Side-chain replacements in a minibinder for an actinomycete acetyltransferase

The target is a putative acetyltransferase from Actinomycetes, or possibly one domain of it.

Target sequence: MAGGITLRLADTSMRPVVERLGQLERHYLSQFTGDQPGPDGLFDFPRLSRFFTDADHHAFLIHSDGRLAGFCLVRPFDDGASFIHAFFVVRALRRHGVGLAAATELLRSRRGRWVIAFMEQNAPAARFWRQVATEVVGDTWTEELQRAPDNGHAFTLLHVDVDRFERDPS

Starting binder sequence: MTLIEKVHPIFRKLYKWLLKMLDKYGKTPEEAEAIKKEFEKLFREELKKASPGVSDKTINDYLKGILFYLKVQVGL

Folding the sequences together gives this model.
Amino acid sequence: MAGGITLRLADTSMRPVVERLGQLERHYLSQFTGDQPGPDGLFDFPRLSRFFTDADHHAFLIHSDGRLAGFCLVRPFDDGASFIHAFFVVRALRRHGVGLAAATELLRSRRGRWVIAFMEQNAPAARFWRQVATEVVGDTWTEELQRAPDNGHAFTLLHVDVDRFERDPS
Amino acid sequence: MTLIEKVHPIFRKLYKWLLKMLDKYGKTPEEAEAIKKEFEKLFREELKKASPGVSDKTINDYLKGILFYLKVQVGL
Repeated sequence: MAGGITLRLADTSMRPVVERLGQLERHYLSQFTGDQPGPDGLFDFPRLSRFFTDADHHAFLIHSDGRLAGFCLVRPFDDGASFIHAFFVVRALRRHGVGLAAATELLRSRRGRWVIAFMEQNAPAARFWRQVATEVVGDTWTEELQRAPDNGHAFTLLHVDVDRFERDPS
Repeated sequence: MTLIEKVHPIFRKLYKWLLKMLDKYGKTPEEAEAIKKEFEKLFREELKKASPGVSDKTINDYLKGILFYLKVQVGL
């Protein structure tokens, strides 16, 4: 598919890079959320600092063939599941399968349960994450709908158990 | 003005307050939880003020969705 994908843990020195890519991701999402930048021109990205200070919060830079392609953020969710807090690949590289390769690599790098959230109005994300889940664990993932009351959006959560995929008795 | 139209500006205002409080005072899980509980209290007060006839069940239904939003978007 796409070759040369790496996920590199971003330390504090790389925080400005993640912040800048995060602004691109927040701008893209604003078409669905209605969020607006503040007086300084920046979108809110709450608690981003935790991904550089907390032991169970991780930021990764995504590289494709040695070139910066995006970032992702991983943190705990309920009952010890891993949660994809953010995932973004720059537009220029999206048609090259970079997103699919990076996301499947991420899920395969950590055994156990994952939770992935997206808004159904974001149709590309809805198709993408279902494709990723299927690629990693076949048809064993499940989904649920949760409503977000104030902006008219609902979140779909995918539950993906990577250990179950590898332990298929057949 | 519909109930959901009253909820939206209340949530947006308190969400901004919440982010400021978390940044300034919400460094530990206990501190963040206390700020979240204060957010819940303020939301309930503001919605009752804006819509005096609103039931506790209706308020709780909105809070359930809002708290889920905070879990997903803020990690709270």

The site on the target includes strands bearing Arg75, Phe77, Asp78, Gln146, Phe155 and Leu157, a loop with Pro46 and Arg47, and another with Pro149 and Asp150. The 76-residue binder meets it mainly through helices 1 and 3. All structures and changes in binding here are computed, not measured. Each step is compared with the baseline, the best design so far.

Should F11Y/L22M/F68D be avoided?

Prediction: Yes, binding drops sharply. The binder's Phe68 lies against target Gln146 and Leu157, whereas Asp68 only grazes Gln146. Binder Tyr11 loses the packing on target Asp150, and Met22 stays peripheral. Lost packing is a plausible cause, but no single replacement can be blamed.

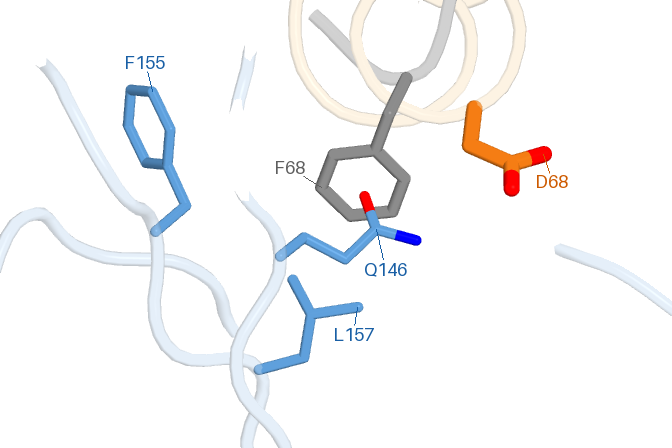
F68D near target Gln146, Phe155 and Leu157, with the old side chain gray, the new one orange and target residues blue. These views use one predicted model apiece and draw its polar contacts as dashes; only those that persist from model to model count as bonds in the text.

Does V74I leave the target bound more firmly than the baseline does?

Prediction: Yes, more firmly. In helix 3, Ile74 keeps valine's contact with target Pro46 and trades packing on target Arg47 for a backbone hydrogen bond. Binder His8 and Phe11 gain contacts along the target's Pro149 loop while some others lapse, so the larger side chain may adjust the seating. This becomes the baseline.

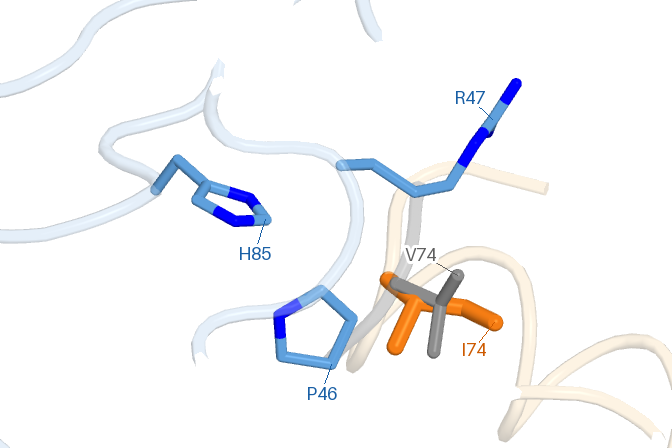
V74I beside target Pro46, Arg47 and His85.

If V72Q/I74E went into the binder, would the complex be more or less stable?

Prediction: Much less stable. In the baseline, Val72 sits among target Phe77, Phe83 and Phe155, and Ile74 rests on target Pro46. The variant cannot be placed reliably, perhaps because polar side chains suit these nonpolar surfaces poorly.

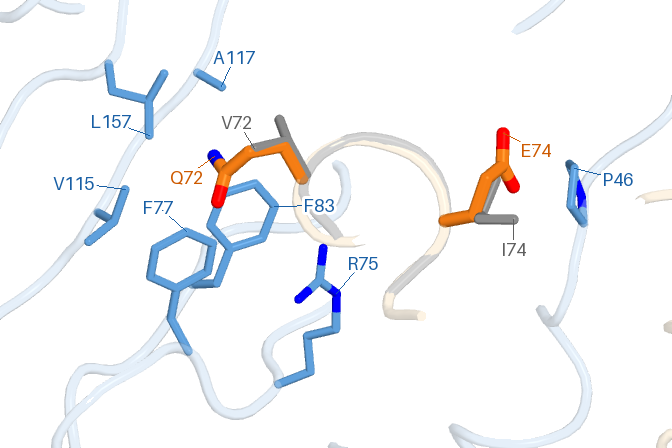
V72Q/I74E laid onto the earlier pose, near target Pro46, Phe77 and Phe83.

Is I4E/N60D/F68I neutral as far as binding goes?

Prediction: No, it is beneficial. Binder Ile4 has no lasting partner, but Glu4 forms a salt bridge with target Arg147. Ile68 keeps target Gln146 while giving up Phe77 and Leu157, and binder position 60 stays off the interface. The new charge pair may help, though it is not tested alone. All three replacements are carried forward.

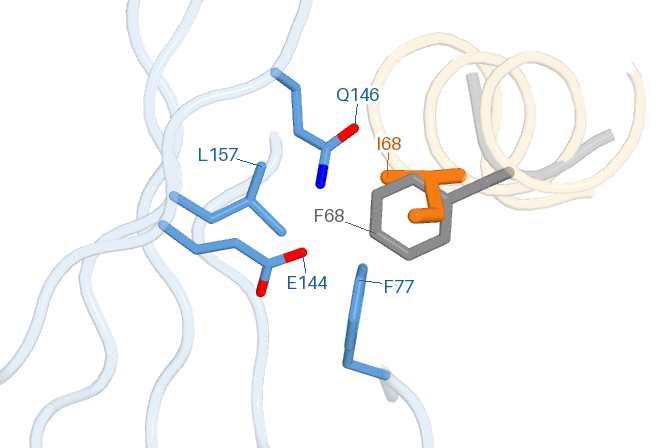
F68I among target Phe77, Glu144, Gln146 and Leu157.

How would you describe the impact of F11I/L22E on binding?

Prediction: Strongly negative, most likely. Phe11 in helix 1 covers target Pro149 and Asp150, while Ile11 hardly reaches Asp150. Binder Glu22 gains salt bridges to target Arg47 and Arg50, but the binder shifts and its His8 and Arg12 lose their hydrogen bonds to the Pro149 loop. The new charge pairs apparently cannot compensate.

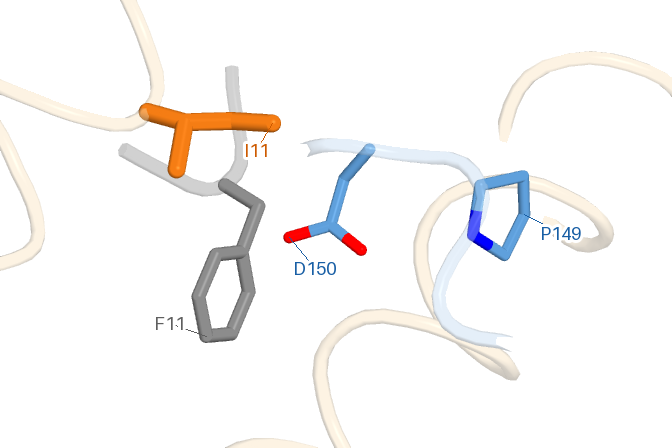
F11I next to target Pro149 and Asp150.

Is F11L/L22Q/Q73Y likely to hurt the interaction?

Prediction: Yes, it likely hurts badly. Binder Tyr73 gains packing on target Phe155 and Gln22 remains marginal, but Leu11 has none of phenylalanine's steady contacts. The binder moves and its His8 loses its hold on the target's Pro149 loop, which may outweigh the aromatic gain.

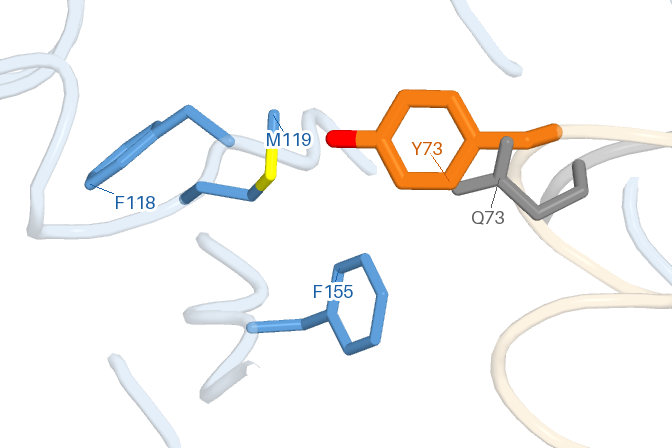
Q73Y with target Phe118, Met119 and Phe155.

Should F11M/L76K be avoided?

Prediction: Yes, binding falls steeply. The binder gives up the ring that lies on target Pro149 and Asp150, and gains a charge at its previously unengaged last residue. No dependable pose emerges, so contacts cannot show which replacement matters.

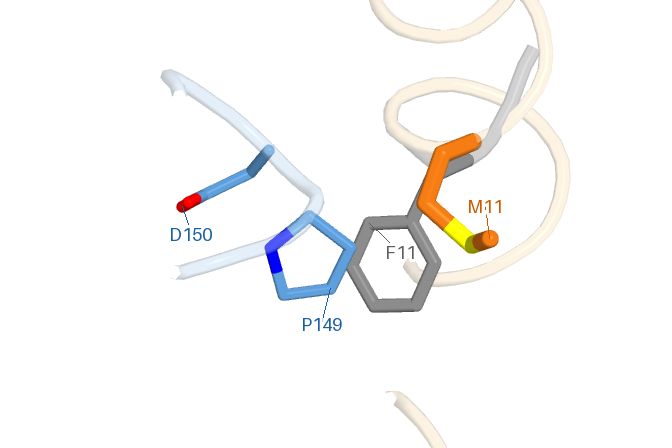
F11M laid onto the earlier pose, beside target Pro149 and Asp150.

Does P9K/E38K leave the target bound more firmly than the baseline does?

Prediction: Yes, more firmly. Neither position, in helices 1 and 2 respectively, steadily touches the target before or after, so contacts do not explain the gain. Removing a proline may steady helix 1, or the added positive charge may help. Both replacements join the baseline.

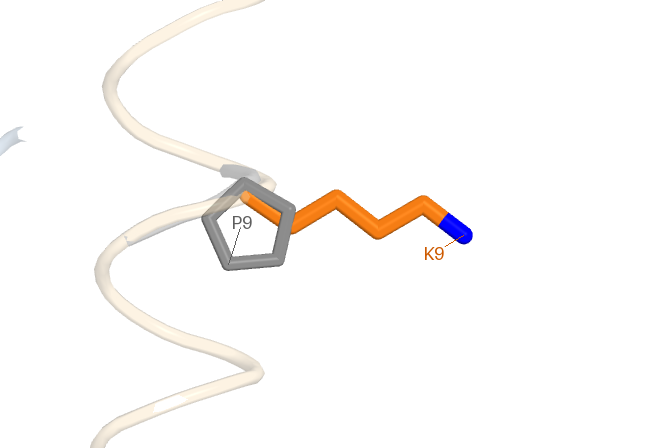
P9K, with no target residue close enough to draw.

If G65Q went into the binder, would the complex be more or less stable?

Prediction: About equally stable. Gly65 in helix 3 only brushes target Gln146. Gln65 reaches target Arg147, while binder Val72 loses its contact with target Leu157. The added contact brings no evident benefit, and Gly65 stays.

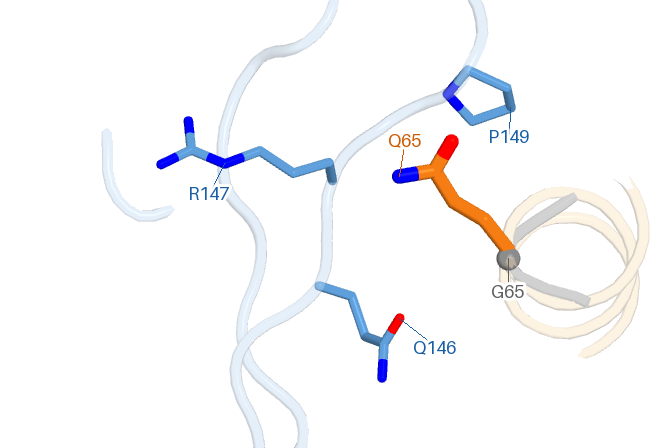
G65Q near target Gln146, Arg147 and Pro149.

Is F11M/I68R/Y69V a neutral change for binding?

Prediction: No, it is highly detrimental. Binder Arg68 exchanges packing on target Gln146 and Phe155 for salt bridges with Asp78 and Glu144. Binder Val69 loses tyrosine's contacts with target Pro149 and Phe155, Met11 also loses Pro149, and the pose shifts. Charge pairs seem a poor substitute for this nonpolar packing.

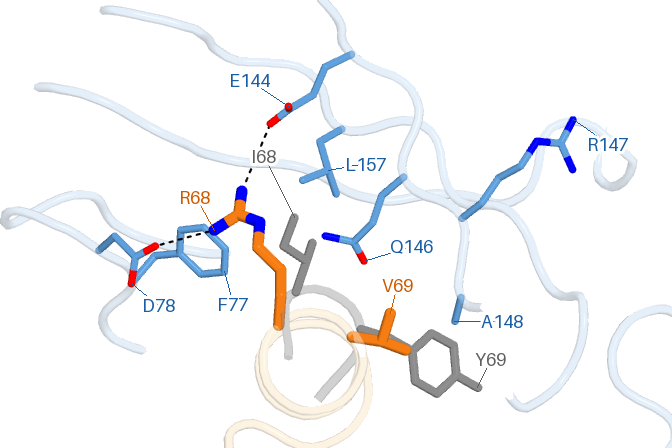
I68R/Y69V near target Asp78, Glu144, Gln146 and Ala148.

How would you describe the impact of V72F/I74Y on binding?

Prediction: Very negative, most likely. Binder Val72 nestles among target Phe77, Phe83, Ala117 and Leu157. Phe72 lies on target Phe155 and Leu157 instead, and Tyr74 stops packing on target Arg47. Their backbone hydrogen bonds survive, which suggests that the trouble is side-chain fit.

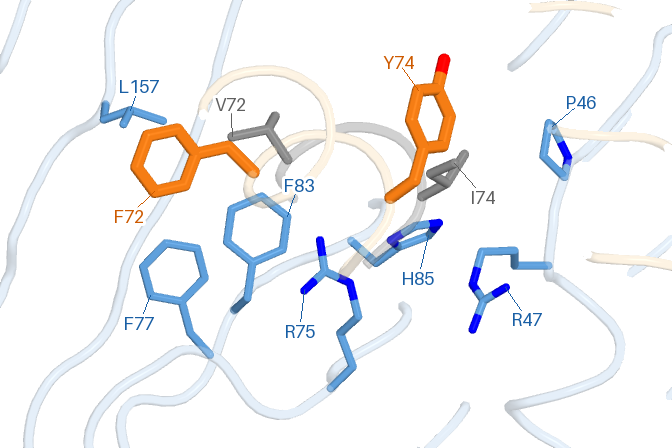
V72F/I74Y with target Pro46, Arg47, Phe77, Phe83 and Leu157.

Is F11V/Y69M/I74F likely to hurt the interaction?

Prediction: Yes, and probably severely. Binder Val11 and Met69 keep their predecessors' partners, while Phe74 keeps its backbone hydrogen bond but no longer packs on target Pro46 or Arg47. That loss may matter, as may the removal of broad rings at binder positions 11 and 69.

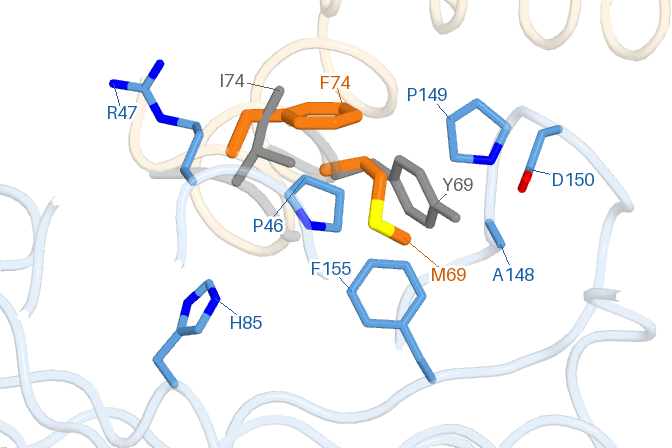
Y69M/I74F near target Pro46, Arg47, Pro149 and Phe155.

Should R12H be avoided?

Prediction: Yes, binding drops. Arg12 in helix 1 lies against target Asp150 and hydrogen-bonds to its backbone, whereas His12 makes no lasting contact. This is the only replacement, so the loss belongs to it. Histidine is probably too short to reach the loop.

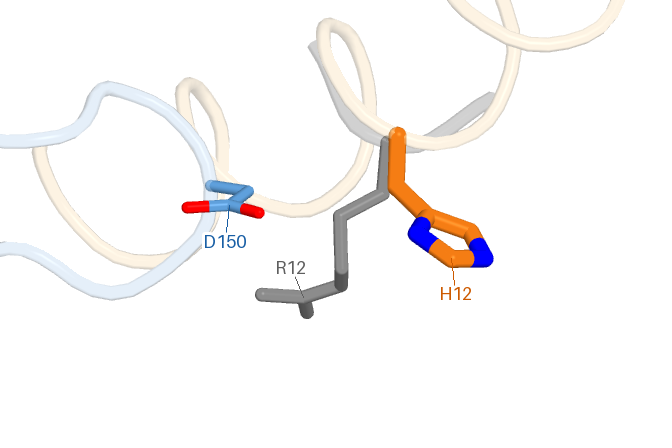
R12H beside target Asp150.

Does V72F/I74Y/G75D leave the target bound more firmly than the baseline does?

Prediction: No, far less firmly. Binder Phe72 keeps valine's partners and adds target Gln146 and Phe155. Binder Asp75 forms salt bridges with target Arg50 and Arg75, which glycine only skims. Tyr74 loses both packing and its backbone hydrogen bond to target Arg47. The contacts do not readily explain so large a drop, though crowding is possible.

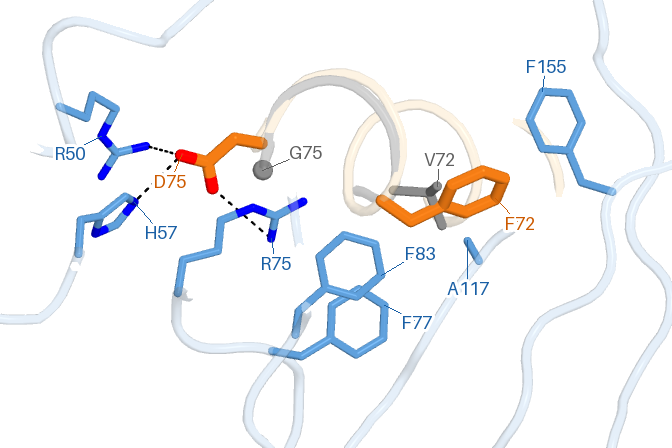
V72F/G75D among target Arg50, Arg75, Phe77 and Phe83.

If H8Y/K71D went into the binder, would the complex be more or less stable?

Prediction: About equally stable. Binder Tyr8 covers the same loop as histidine but lacks its hydrogen bond to target Gly152. Binder Asp71 swaps lysine's salt bridge to target Asp78 for one to Arg75, and hydrogen-bonds to Asp78's backbone despite their like charges. Gains and losses may cancel, and the baseline is unchanged.

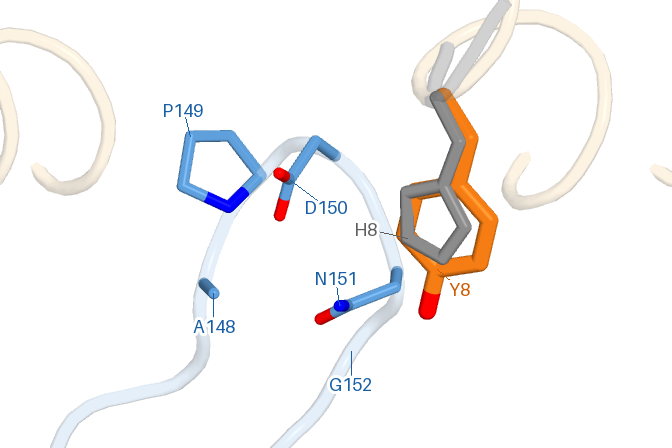
H8Y along target Pro149, Asp150, Asn151 and Gly152.

Is L22K/I68L neutral as far as binding goes?

Prediction: No, it is detrimental. Binder Leu22 scarcely meets the target, but Lys22 puts a positive charge near target Arg47 and Arg50. Binder Leu68 keeps target Gln146 and trades Phe155 for Leu157, while binder Leu19 leaves target Pro46. Repulsion is plausible but cannot be separated from the altered packing.

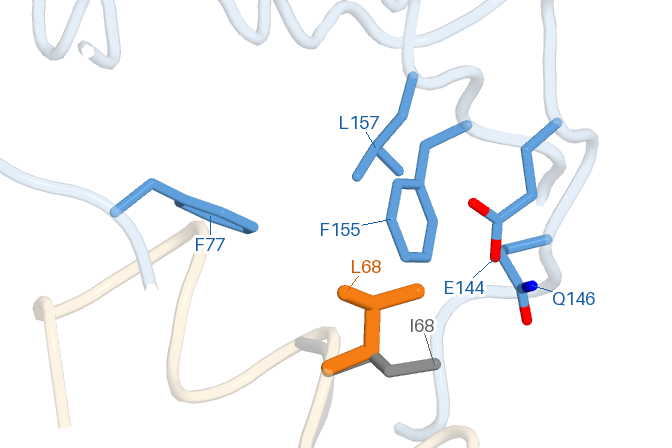
I68L near target Gln146, Phe155 and Leu157.

How would you describe the impact of I59V/I68K/Y69F on binding?

Prediction: Negative, most likely. Binder Lys68 forms a salt bridge with target Glu144 and reaches Leu157, but leaves Phe155. Binder Phe69 keeps tyrosine's partners, and position 59 stays out of contact. Placing a charge beside nonpolar residues may be costly, although the other replacements could contribute.

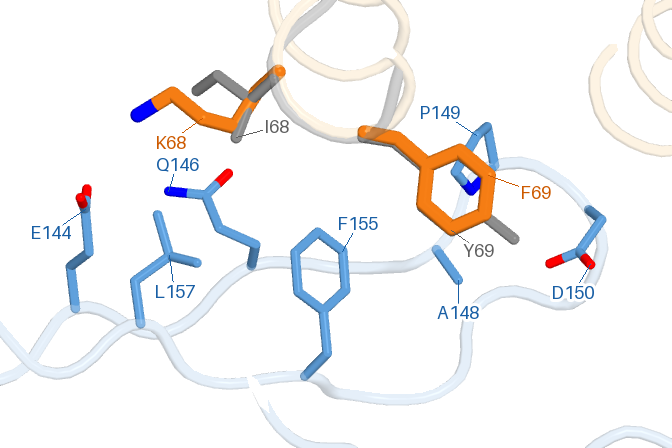
I68K/Y69F with target Glu144, Gln146, Pro149 and Phe155.

Is F11T likely to hurt the interaction?

Prediction: Yes, it likely does. Binder Thr11 still touches target Pro149 and Asp150, and binder Tyr69 even gains a hydrogen bond to Asp150. Lost partners therefore do not explain the result. A small polar side chain presumably covers the loop less well than a flat ring.

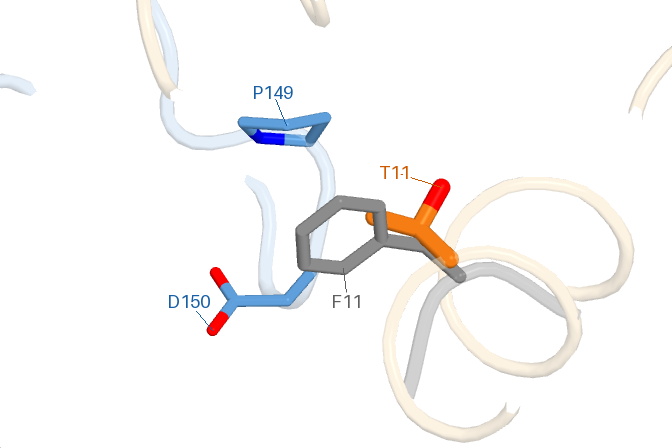
F11T beside target Pro149 and Asp150.

The best design overall carries I4E/P9K/E38K/N60D/F68I/V74I. It is predicted to bind far better than the starting design, and its interface is modelled with confidence.

Final binder sequence: MTLEEKVHKIFRKLYKWLLKMLDKYGKTPEEAEAIKKKFEKLFREELKKASPGVSDKTIDDYLKGILIYLKVQIGL

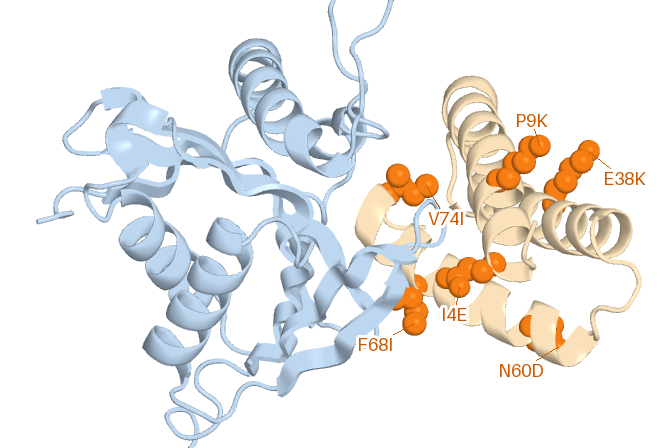
The final complex, with the target pale blue, the binder pale orange and side chains that differ from the start as orange spheres.

The predictions favor a binder that holds the target's Pro149 loop with His8, Phe11 and Arg12 of helix 1. Position 11 appears to want phenylalanine: every alternative tried belongs to a poorer design, although only threonine is tested alone. Position 12 does better with arginine's reach than with histidine.

On helix 3, they favor branched nonpolar side chains of modest size: Ile68 against target Gln146 and Phe155, Val72 among target Phe77, Phe83, Ala117 and Leu157, and Ile74 on target Pro46 and Arg47. Binder Tyr69 spans target Ala148, Pro149 and Phe155. Backbone hydrogen bonds tie binder Lys71 and Val72 to target Arg75, and Ile74 to target Arg47. Charged binder residues are accommodated at the margin or away from the site, as with Glu4, Lys9, Lys38 and Asp60.

Judging from combined replacements, the predictions disfavor charges at binder position 68, polar or aromatic side chains at 72 and 74, and lysine at 22 near the target's arginines. They also favor preserving the existing packing and loop hydrogen bonds over trading them for new salt bridges.